Target, the endoribonuclease YbeY from Planctomycetota: MIVEIANLQKHHKIKNSIITRAAKEVLGKKFNDAKLSIAFVDNKEIKKLNNRYFNVNEVTDVIAFPLNNRKSALNGEIVVSVETAVDTAIKENIDVEAEIILYVVHGLLHLLGYRDGDRNDARIMHEKESNILKALGYNVPTVEDGFQ

Starting minibinder, 65 residues: MSVYERIKKKLKEVIPEESVDELLVIYVLKNMSEEEMEKILEENPDPEALKEALRKRLREIQEEQ

Structure prediction before any mutation:
């Protein structure tokens, strides 16, 4: 597994070892030949990418770009707004590092074909994210169950 | 023009503007000395080879951090 990391922002420190561990936790041995590029940026930069590639002139938390079809080794790119992660973490009173890792995990799950477009798919994806964050040692906030 | 700008100009042939590839290149170049940039440019006159050499340098820098 190759994980290329670029930190192009100063809102929060990025620990390369944690990012690599997150990728290994999500992908496991099945995707041991994966090639991933993960860029950590500010809101200005991710807004440019969102507009360029999706014609949406808005900030977003994370973008995932699959680079190959499903029949070859997993090859993909992830862009994370650390500025959004910091703002959200402050607003929600949660650990900033946990929020950053959540965005990385979310992007990786999208590269694996997980979807969140409907309520059932979103629930499955959120459960996977929660379990992965716990395995990495983060104290995940209690999320109200969709069982209401 | 600076060696940084000469590298960026050469890579425009193989790296789209506003791409993740461009972000990775910007990051690696910010972590290289002018001497390192001169050497990698001299050793890799082909734009695609230069791109691949910079990606290798990125992984080396990442392992040092």

YbeY is a metal-dependent enzyme best known for its part in ribosomal RNA maturation. Every structure and every binding outcome described here is computed; none has been measured.

The site on the target has three kinds of surface. The first is a strand running from I2 to N7 and on into L8, which offers backbone polar groups as well as side chains, with E4 as its acid. The second is a helix carrying E45, K48, L49, R52 and Y53, a mix of greasy and mostly positive groups. The third is a sheet surface with K35, S37, A39, V41, F65, E77 and V79, where small and greasy residues sit beside charged ones. N16, on another helix, lies at the edge.

In the modelled complex the binder covers this site with a loop and two helices. From the loop, the backbone of E18 hydrogen-bonds to Y53. On helix 2, V20 rests against F65 and E77, D21 sits near E77, L23 contacts L8 and E45, and Y27 covers A6, N7 and L8. On helix 4, R55 and R59 both form salt bridges with E4, R55 also hydrogen-bonds to S37, L58 leans on E4, and the side chain of Q62 hydrogen-bonds to the backbone of V3 and I5 while touching N16. This design is the first reference.

Mutant 1: E18F

The substitution swaps a loop acid for a large aromatic residue. In the reference, the contact at E18 comes from its backbone, which hydrogen-bonds to target Y53. Predicted affinity is lower, and the reference stays. F18 keeps the backbone bond and adds packing against K48 and R52, while Q62, far along the chain, loses its touch on N16. The local contacts look richer, so they don't explain the drop.

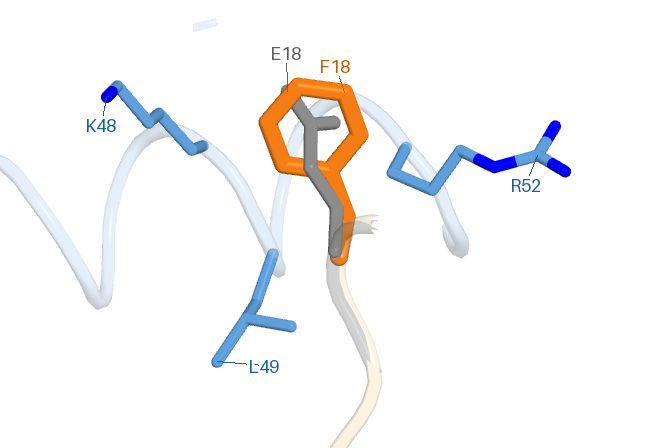
E18F on the binder, with the old side chain in gray, the new one in orange and target residues K48, L49 and R52 in blue. Each close-up shows one of several predicted models, with close polar atoms joined by dashes; the text goes by what most predictions agree on, which may be fewer bonds.

Mutant 2: S19W, L23W, R59K

Three substitutions arrive together. S19 makes only faint contact with L49 and Y53, L23 packs against L8 and E45, and R59 both packs on E4 and forms a salt bridge with it. Predicted affinity is far lower, so the reference is unchanged. The model settles on no reliable pose, leaving no new contacts to read. Two bulky tryptophans may be too large for the space, but the effects of the three changes can't be separated.

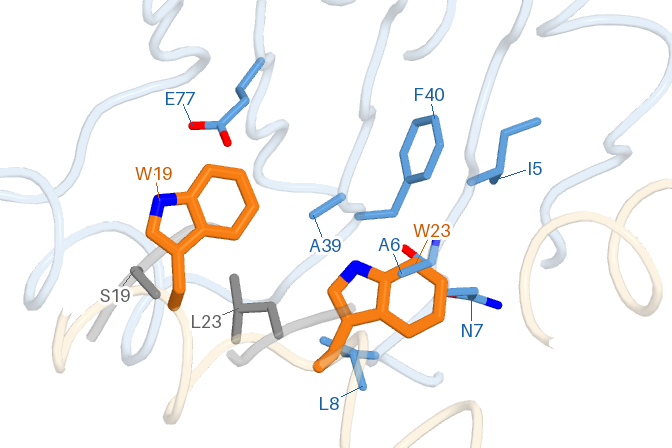
L23W and S19W laid onto the reference pose, near target residues I5, A6, N7, L8, A39, F40 and E77.

Mutant 3: L24I

This substitution keeps the side chain greasy and the same size but moves its branch closer to the backbone. L24 sits lightly near E4, A6 and S37. Predicted affinity is lower for the mutant, and the reference carries on. I24 has the same light contacts. Elsewhere, I26 gains packing on L8, R59 no longer packs on E4, and Q62 loses N16. Since size and polarity barely change, side-chain shape is the likeliest cause.

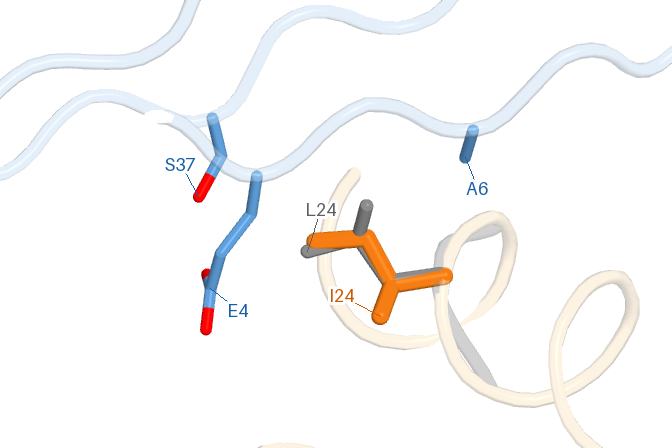
L24I beside target residues E4, A6 and S37.

Mutant 4: V20R

A small greasy residue on helix 2 becomes a long, positively charged one. V20 packs against F65 and E77. The result is a far lower predicted affinity, and the reference is kept. No dependable pose emerges. An arginine might be expected to attract E77, but it probably gives up the compact greasy contact with F65.

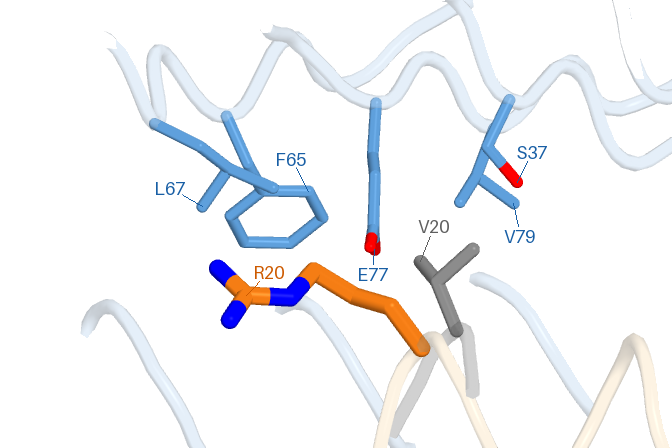
V20R near target residues S37, F65, L67, E77 and V79.

Mutant 5: L23I

Here leucine again gives way to isoleucine, now at the position that packs on L8 and E45. Predicted affinity is far lower, and the reference holds. I23 reaches L8, A39 and V41 but no longer E45. I26 gains L8, and Q62 gains E4. The count of neighbors doesn't account for so large a loss; as both residues are equally greasy, the changed shape is a reasonable suspect.

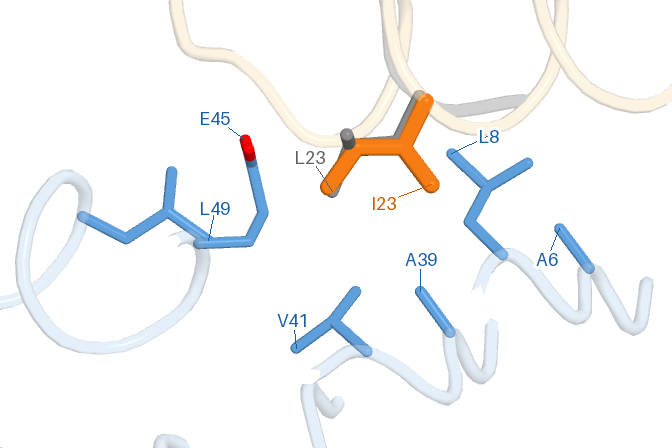
L23I among target residues A6, L8, A39, V41, E45 and L49.

Mutant 6: E18R, V20K, D21K

Three substitutions add positive charge around the start of helix 2. E18 gives its backbone bond to Y53, V20 packs on F65 and E77, and D21 faces E77, an acid near an acid. Predicted affinity is far lower, and the reference remains. The complex has no trustworthy pose. One plausible problem is repulsion between R18 and the positive K48 and R52, though the set doesn't show which change matters most.

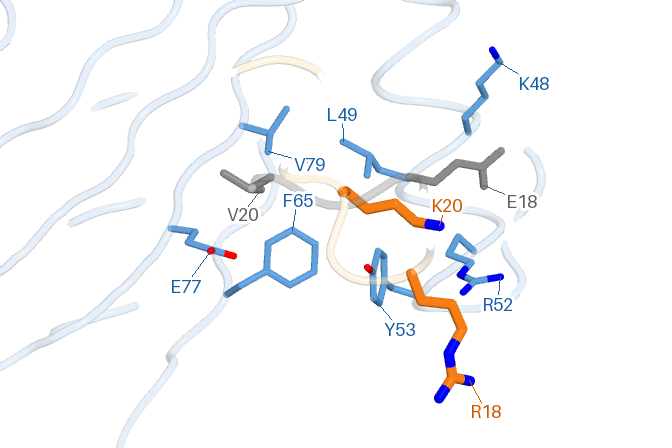
V20K and E18R laid onto the reference pose, near target residues K48, L49, R52, Y53, F65, E77 and V79.

Mutant 7: E17I, L24I, R59E

This mutant combines a loop change, the leucine-to-isoleucine swap at 24, and a charge reversal on helix 4. E17 grazes R52 and Y53, L24 lies lightly over E4, A6 and S37, and R59 pairs with E4. Predicted affinity comes out far lower, leaving the reference in place. Again the model can't place the binder with confidence. E59 would set an acid near the acidic E4, a likely contributor, but the substitutions are not separated here.

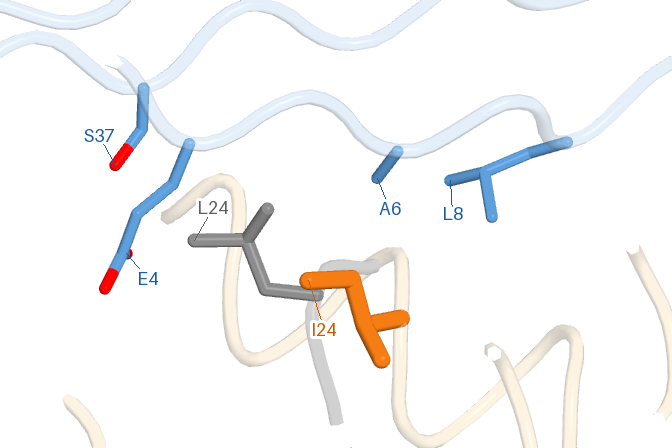
L24I with target residues E4, A6, L8 and S37.

Mutant 8: Q62L

The substitution replaces a polar amide with a greasy side chain of similar size. Q62 hydrogen-bonds to the backbone of V3 and I5 and packs against I5 and N16. Predicted affinity is far lower, and the reference stands. There is no confident new placement to inspect. Leucine's side chain can't form hydrogen bonds, so the strand probably loses its polar partner.

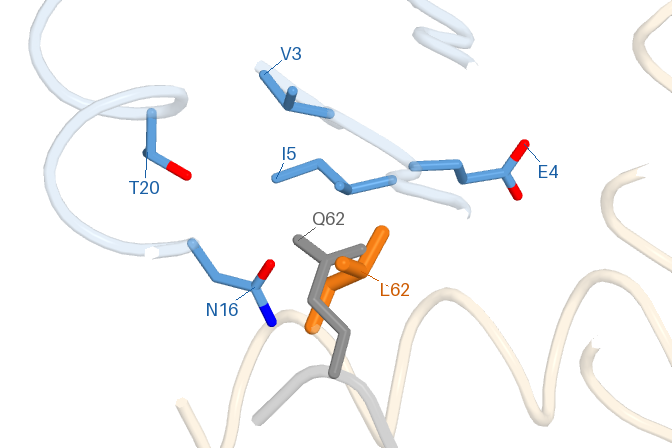
Q62L laid onto the reference pose, beside target residues V3, E4, I5, N16 and T20.

Mutant 9: R59E

Now the charge reversal at 59 is tested alone. R59 packs on E4 and forms a salt bridge with it. Predicted affinity is lower, and the reference is retained. E59 keeps no stable contact with the target. R55 loses its hydrogen bond to S37, and Q62 trades N16 for E4. The likely reason is simple: two acids repel where opposite charges had attracted.

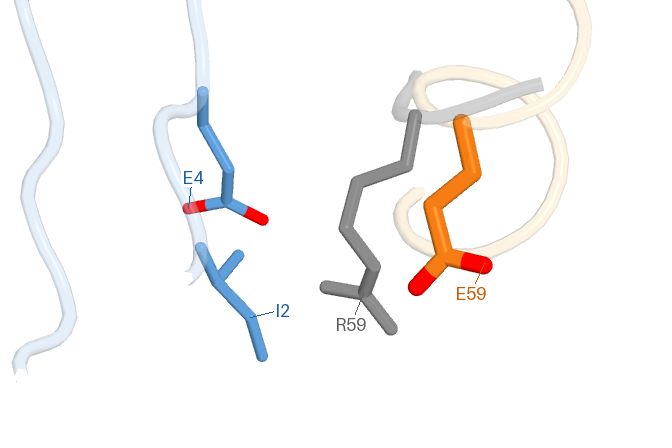
R59E beside target residues I2 and E4.

Mutant 10: E17D, L23F, Y27N

The three substitutions shorten a loop acid, put an aromatic ring in place of L23, and replace a tyrosine with a small amide. E17 just reaches R52 and Y53, L23 packs on L8 and E45, and Y27 covers A6, N7 and L8. The mutant's predicted affinity is far lower, and the reference is not replaced. The pose is too uncertain to give contacts. F23 may fit poorly where leucine sat, but the fall can't be assigned to any one change.

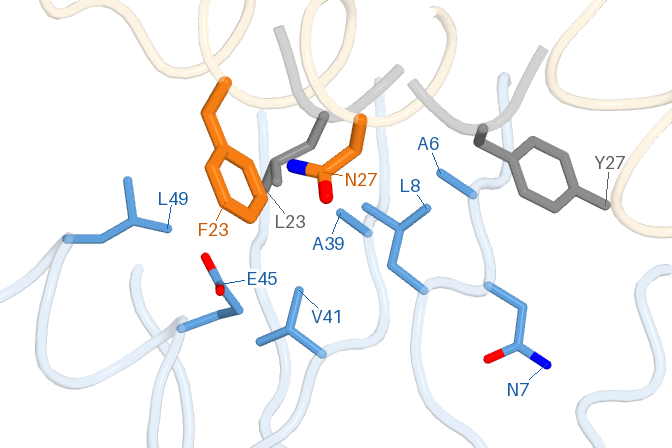
L23F and Y27N near target residues A6, N7, L8, A39, V41, E45 and L49.

Mutant 11: Y27E

A large aromatic side chain becomes a smaller acid. Y27 packs over A6, N7 and L8. Predicted affinity is higher, and this mutant becomes the new reference. E27 still packs on A6, and its side chain now hydrogen-bonds to the backbone of N7. K30 gains a side-chain bond to that same backbone, L24 packs on E4, and I26 on L8. In exchange, L58 leaves E4, and Q62 loses N16 and its bond to V3. The added polar contacts with the strand probably help.

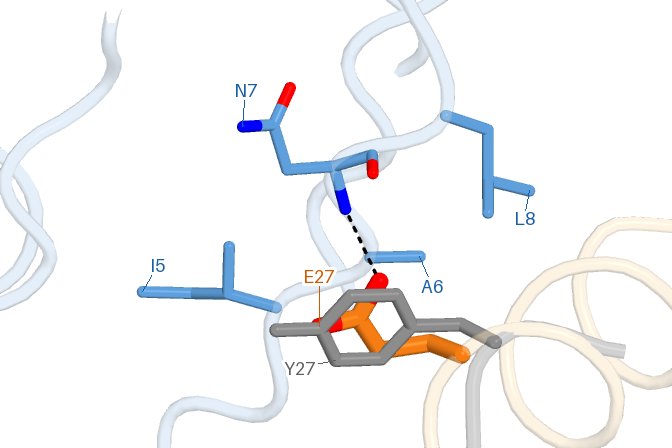
Y27E beside target residues I5, A6, N7 and L8.

Mutant 12: P16E, E17K, L23Y

Two loop substitutions come with an aromatic one on helix 2. P16 brushes R52, E17 lightly touches R52 and Y53, and L23 in the current reference packs on L8, A39 and E45. Predicted affinity is far lower, and the Y27E design remains the reference. E16 hydrogen-bonds to Y53, K17 only grazes R52, and Y23 packs on L8, A39, V41 and L49 while hydrogen-bonding to E45. These added contacts don't explain the loss. K17 does put a positive charge near positive R52, but its share is unknown.

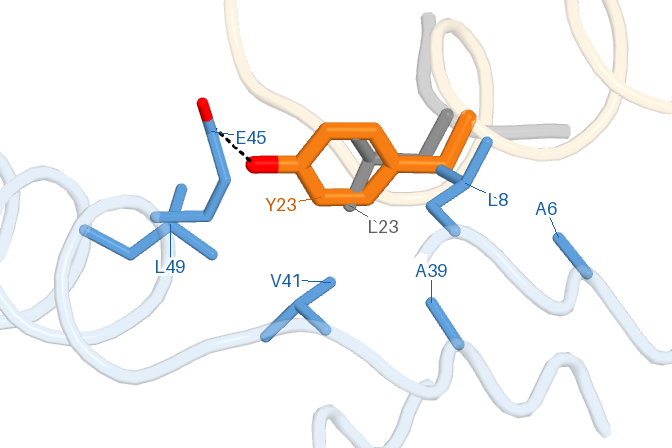
L23Y with target residues A6, L8, A39, V41, E45 and L49.

Mutant 13: E18I, K51E, Q62N

This set makes the loop residue greasy, reverses a charge on helix 4, and shortens the amide at 62. E18 bonds to Y53 through its backbone, K51 has no steady contact with the target, and Q62 packs on I5 and hydrogen-bonds to its backbone. Predicted affinity is higher, and the mutant takes over as the reference. I18 keeps the Y53 bond and packs on K48, L49 and R52. E51 still makes no steady contact. N62 keeps both contacts with I5, and its own backbone bonds to N16; L24 also packs on S37. Greasy contact at 18 may contribute, but the gain belongs to the set.

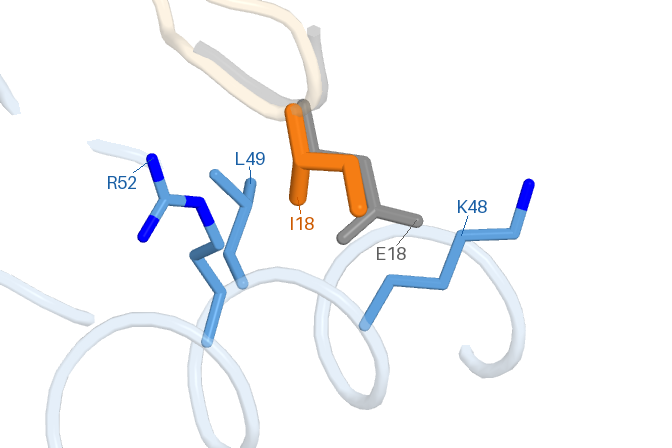
E18I beside target residues K48, L49 and R52.

Mutant 14: K30M

The substitution trades a charged side chain for an uncharged one of similar length. K30 hydrogen-bonds to the backbone of N7 and packs on L8. Predicted affinity is far lower, and the reference is unaltered. The model offers no reliable pose. Methionine could still pack on L8, but it can't replace lysine's hydrogen bond, which is the probable loss.

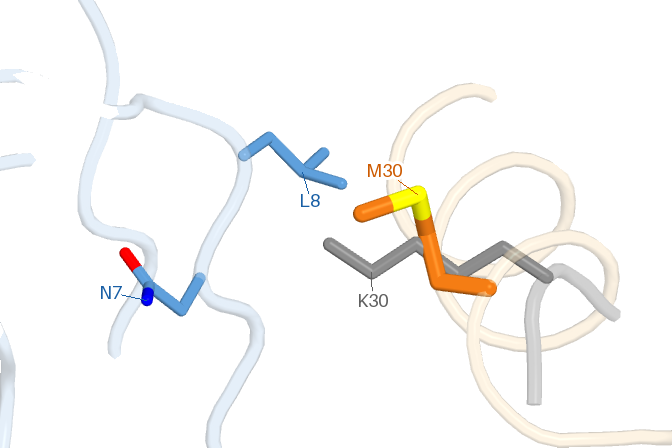
K30M laid onto the reference pose, near target residues N7 and L8.

Mutant 15: E27Y

Position 27 returns to tyrosine, now in the later background. E27 packs on A6 and N7 and hydrogen-bonds to the backbone of N7. Predicted affinity is essentially unchanged, so the reference keeps E27. Y27 packs on A6, N7 and L8. L24 shifts from E4 to A6, L58 regains E4, I26 leaves L8, and K30 loses its bond to N7. Broader packing seems to offset the lost polar contacts.

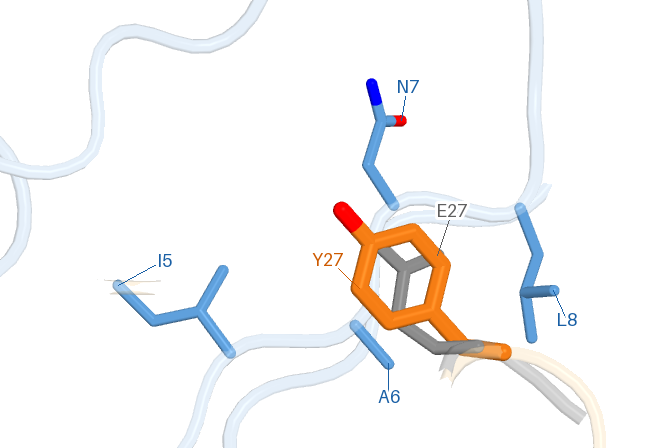
E27Y beside target residues I5, A6, N7 and L8.

Mutant 16: D21S

An acid on helix 2 becomes a small, neutral, polar residue. D21 lies close to the target's E77, and their like charges should repel. Predicted affinity is higher, and this mutant becomes the reference. S21 makes only slight contact with E77, so the gain more likely comes from removing repulsion than from a new attraction.

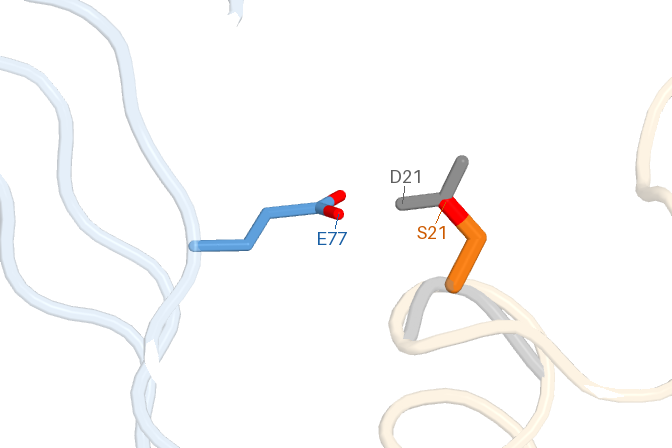
D21S beside target residue E77.

The final design

The D21S mutant is the best design overall. It differs from the start by E18I, D21S, Y27E, K51E and Q62N, and its predicted affinity is far higher.

Final minibinder: MSVYERIKKKLKEVIPEISVSELLVIEVLKNMSEEEMEKILEENPDPEALEEALRKRLREINEEQ

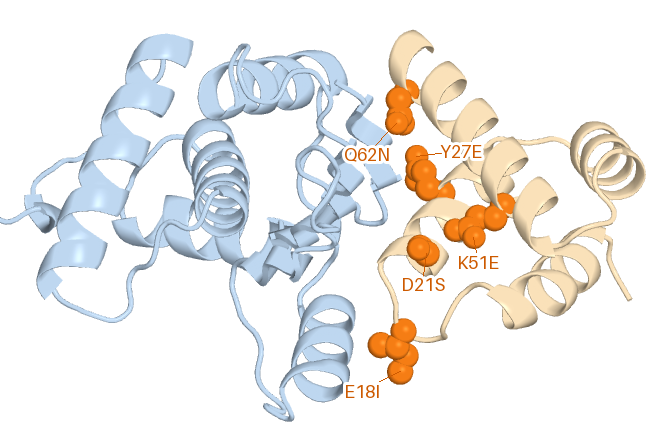
The whole final complex, with the target in pale blue, the binder in pale orange and the side chains that differ from the start as orange spheres.

What this target wants from a binder

The predictions favor a compact greasy core on helix 2. Leucine at 23, against L8, A39 and E45, is the clearest case: isoleucine alone is far worse there, and the aromatic residues appear only in sets that fail to improve. Leucine at 24 is also preferred to isoleucine. Valine suits 20, beside F65 and E77, where arginine is strongly disfavored.

The strand wants polar partners. Lysine at 30 should stay, since it can reach the backbone of N7. Position 62 needs an amide that can bond to the backbone of I5: glutamine and asparagine both appear in good designs, while leucine does badly. Position 27 is more forgiving, with glutamate better in the first background and level with tyrosine in the later one.

Charge should complement the target. Arginine at 59 pairs with E4, and reversing it is unfavorable. R55 makes a similar pair, though no substitution tests it. Near E77, a neutral serine at 21 is preferred to an acid. At 18, isoleucine belongs to an improved set while phenylalanine alone is worse, so a modest greasy residue is a reasonable but unproven choice beside K48, L49 and R52.

What to avoid, then, is acid facing E4 or E77, a long charged chain in place of V20, and greasy replacements for the side chains that bond to the strand. More contacts alone are a poor guide, as several mutants gain neighbors and still lose predicted affinity.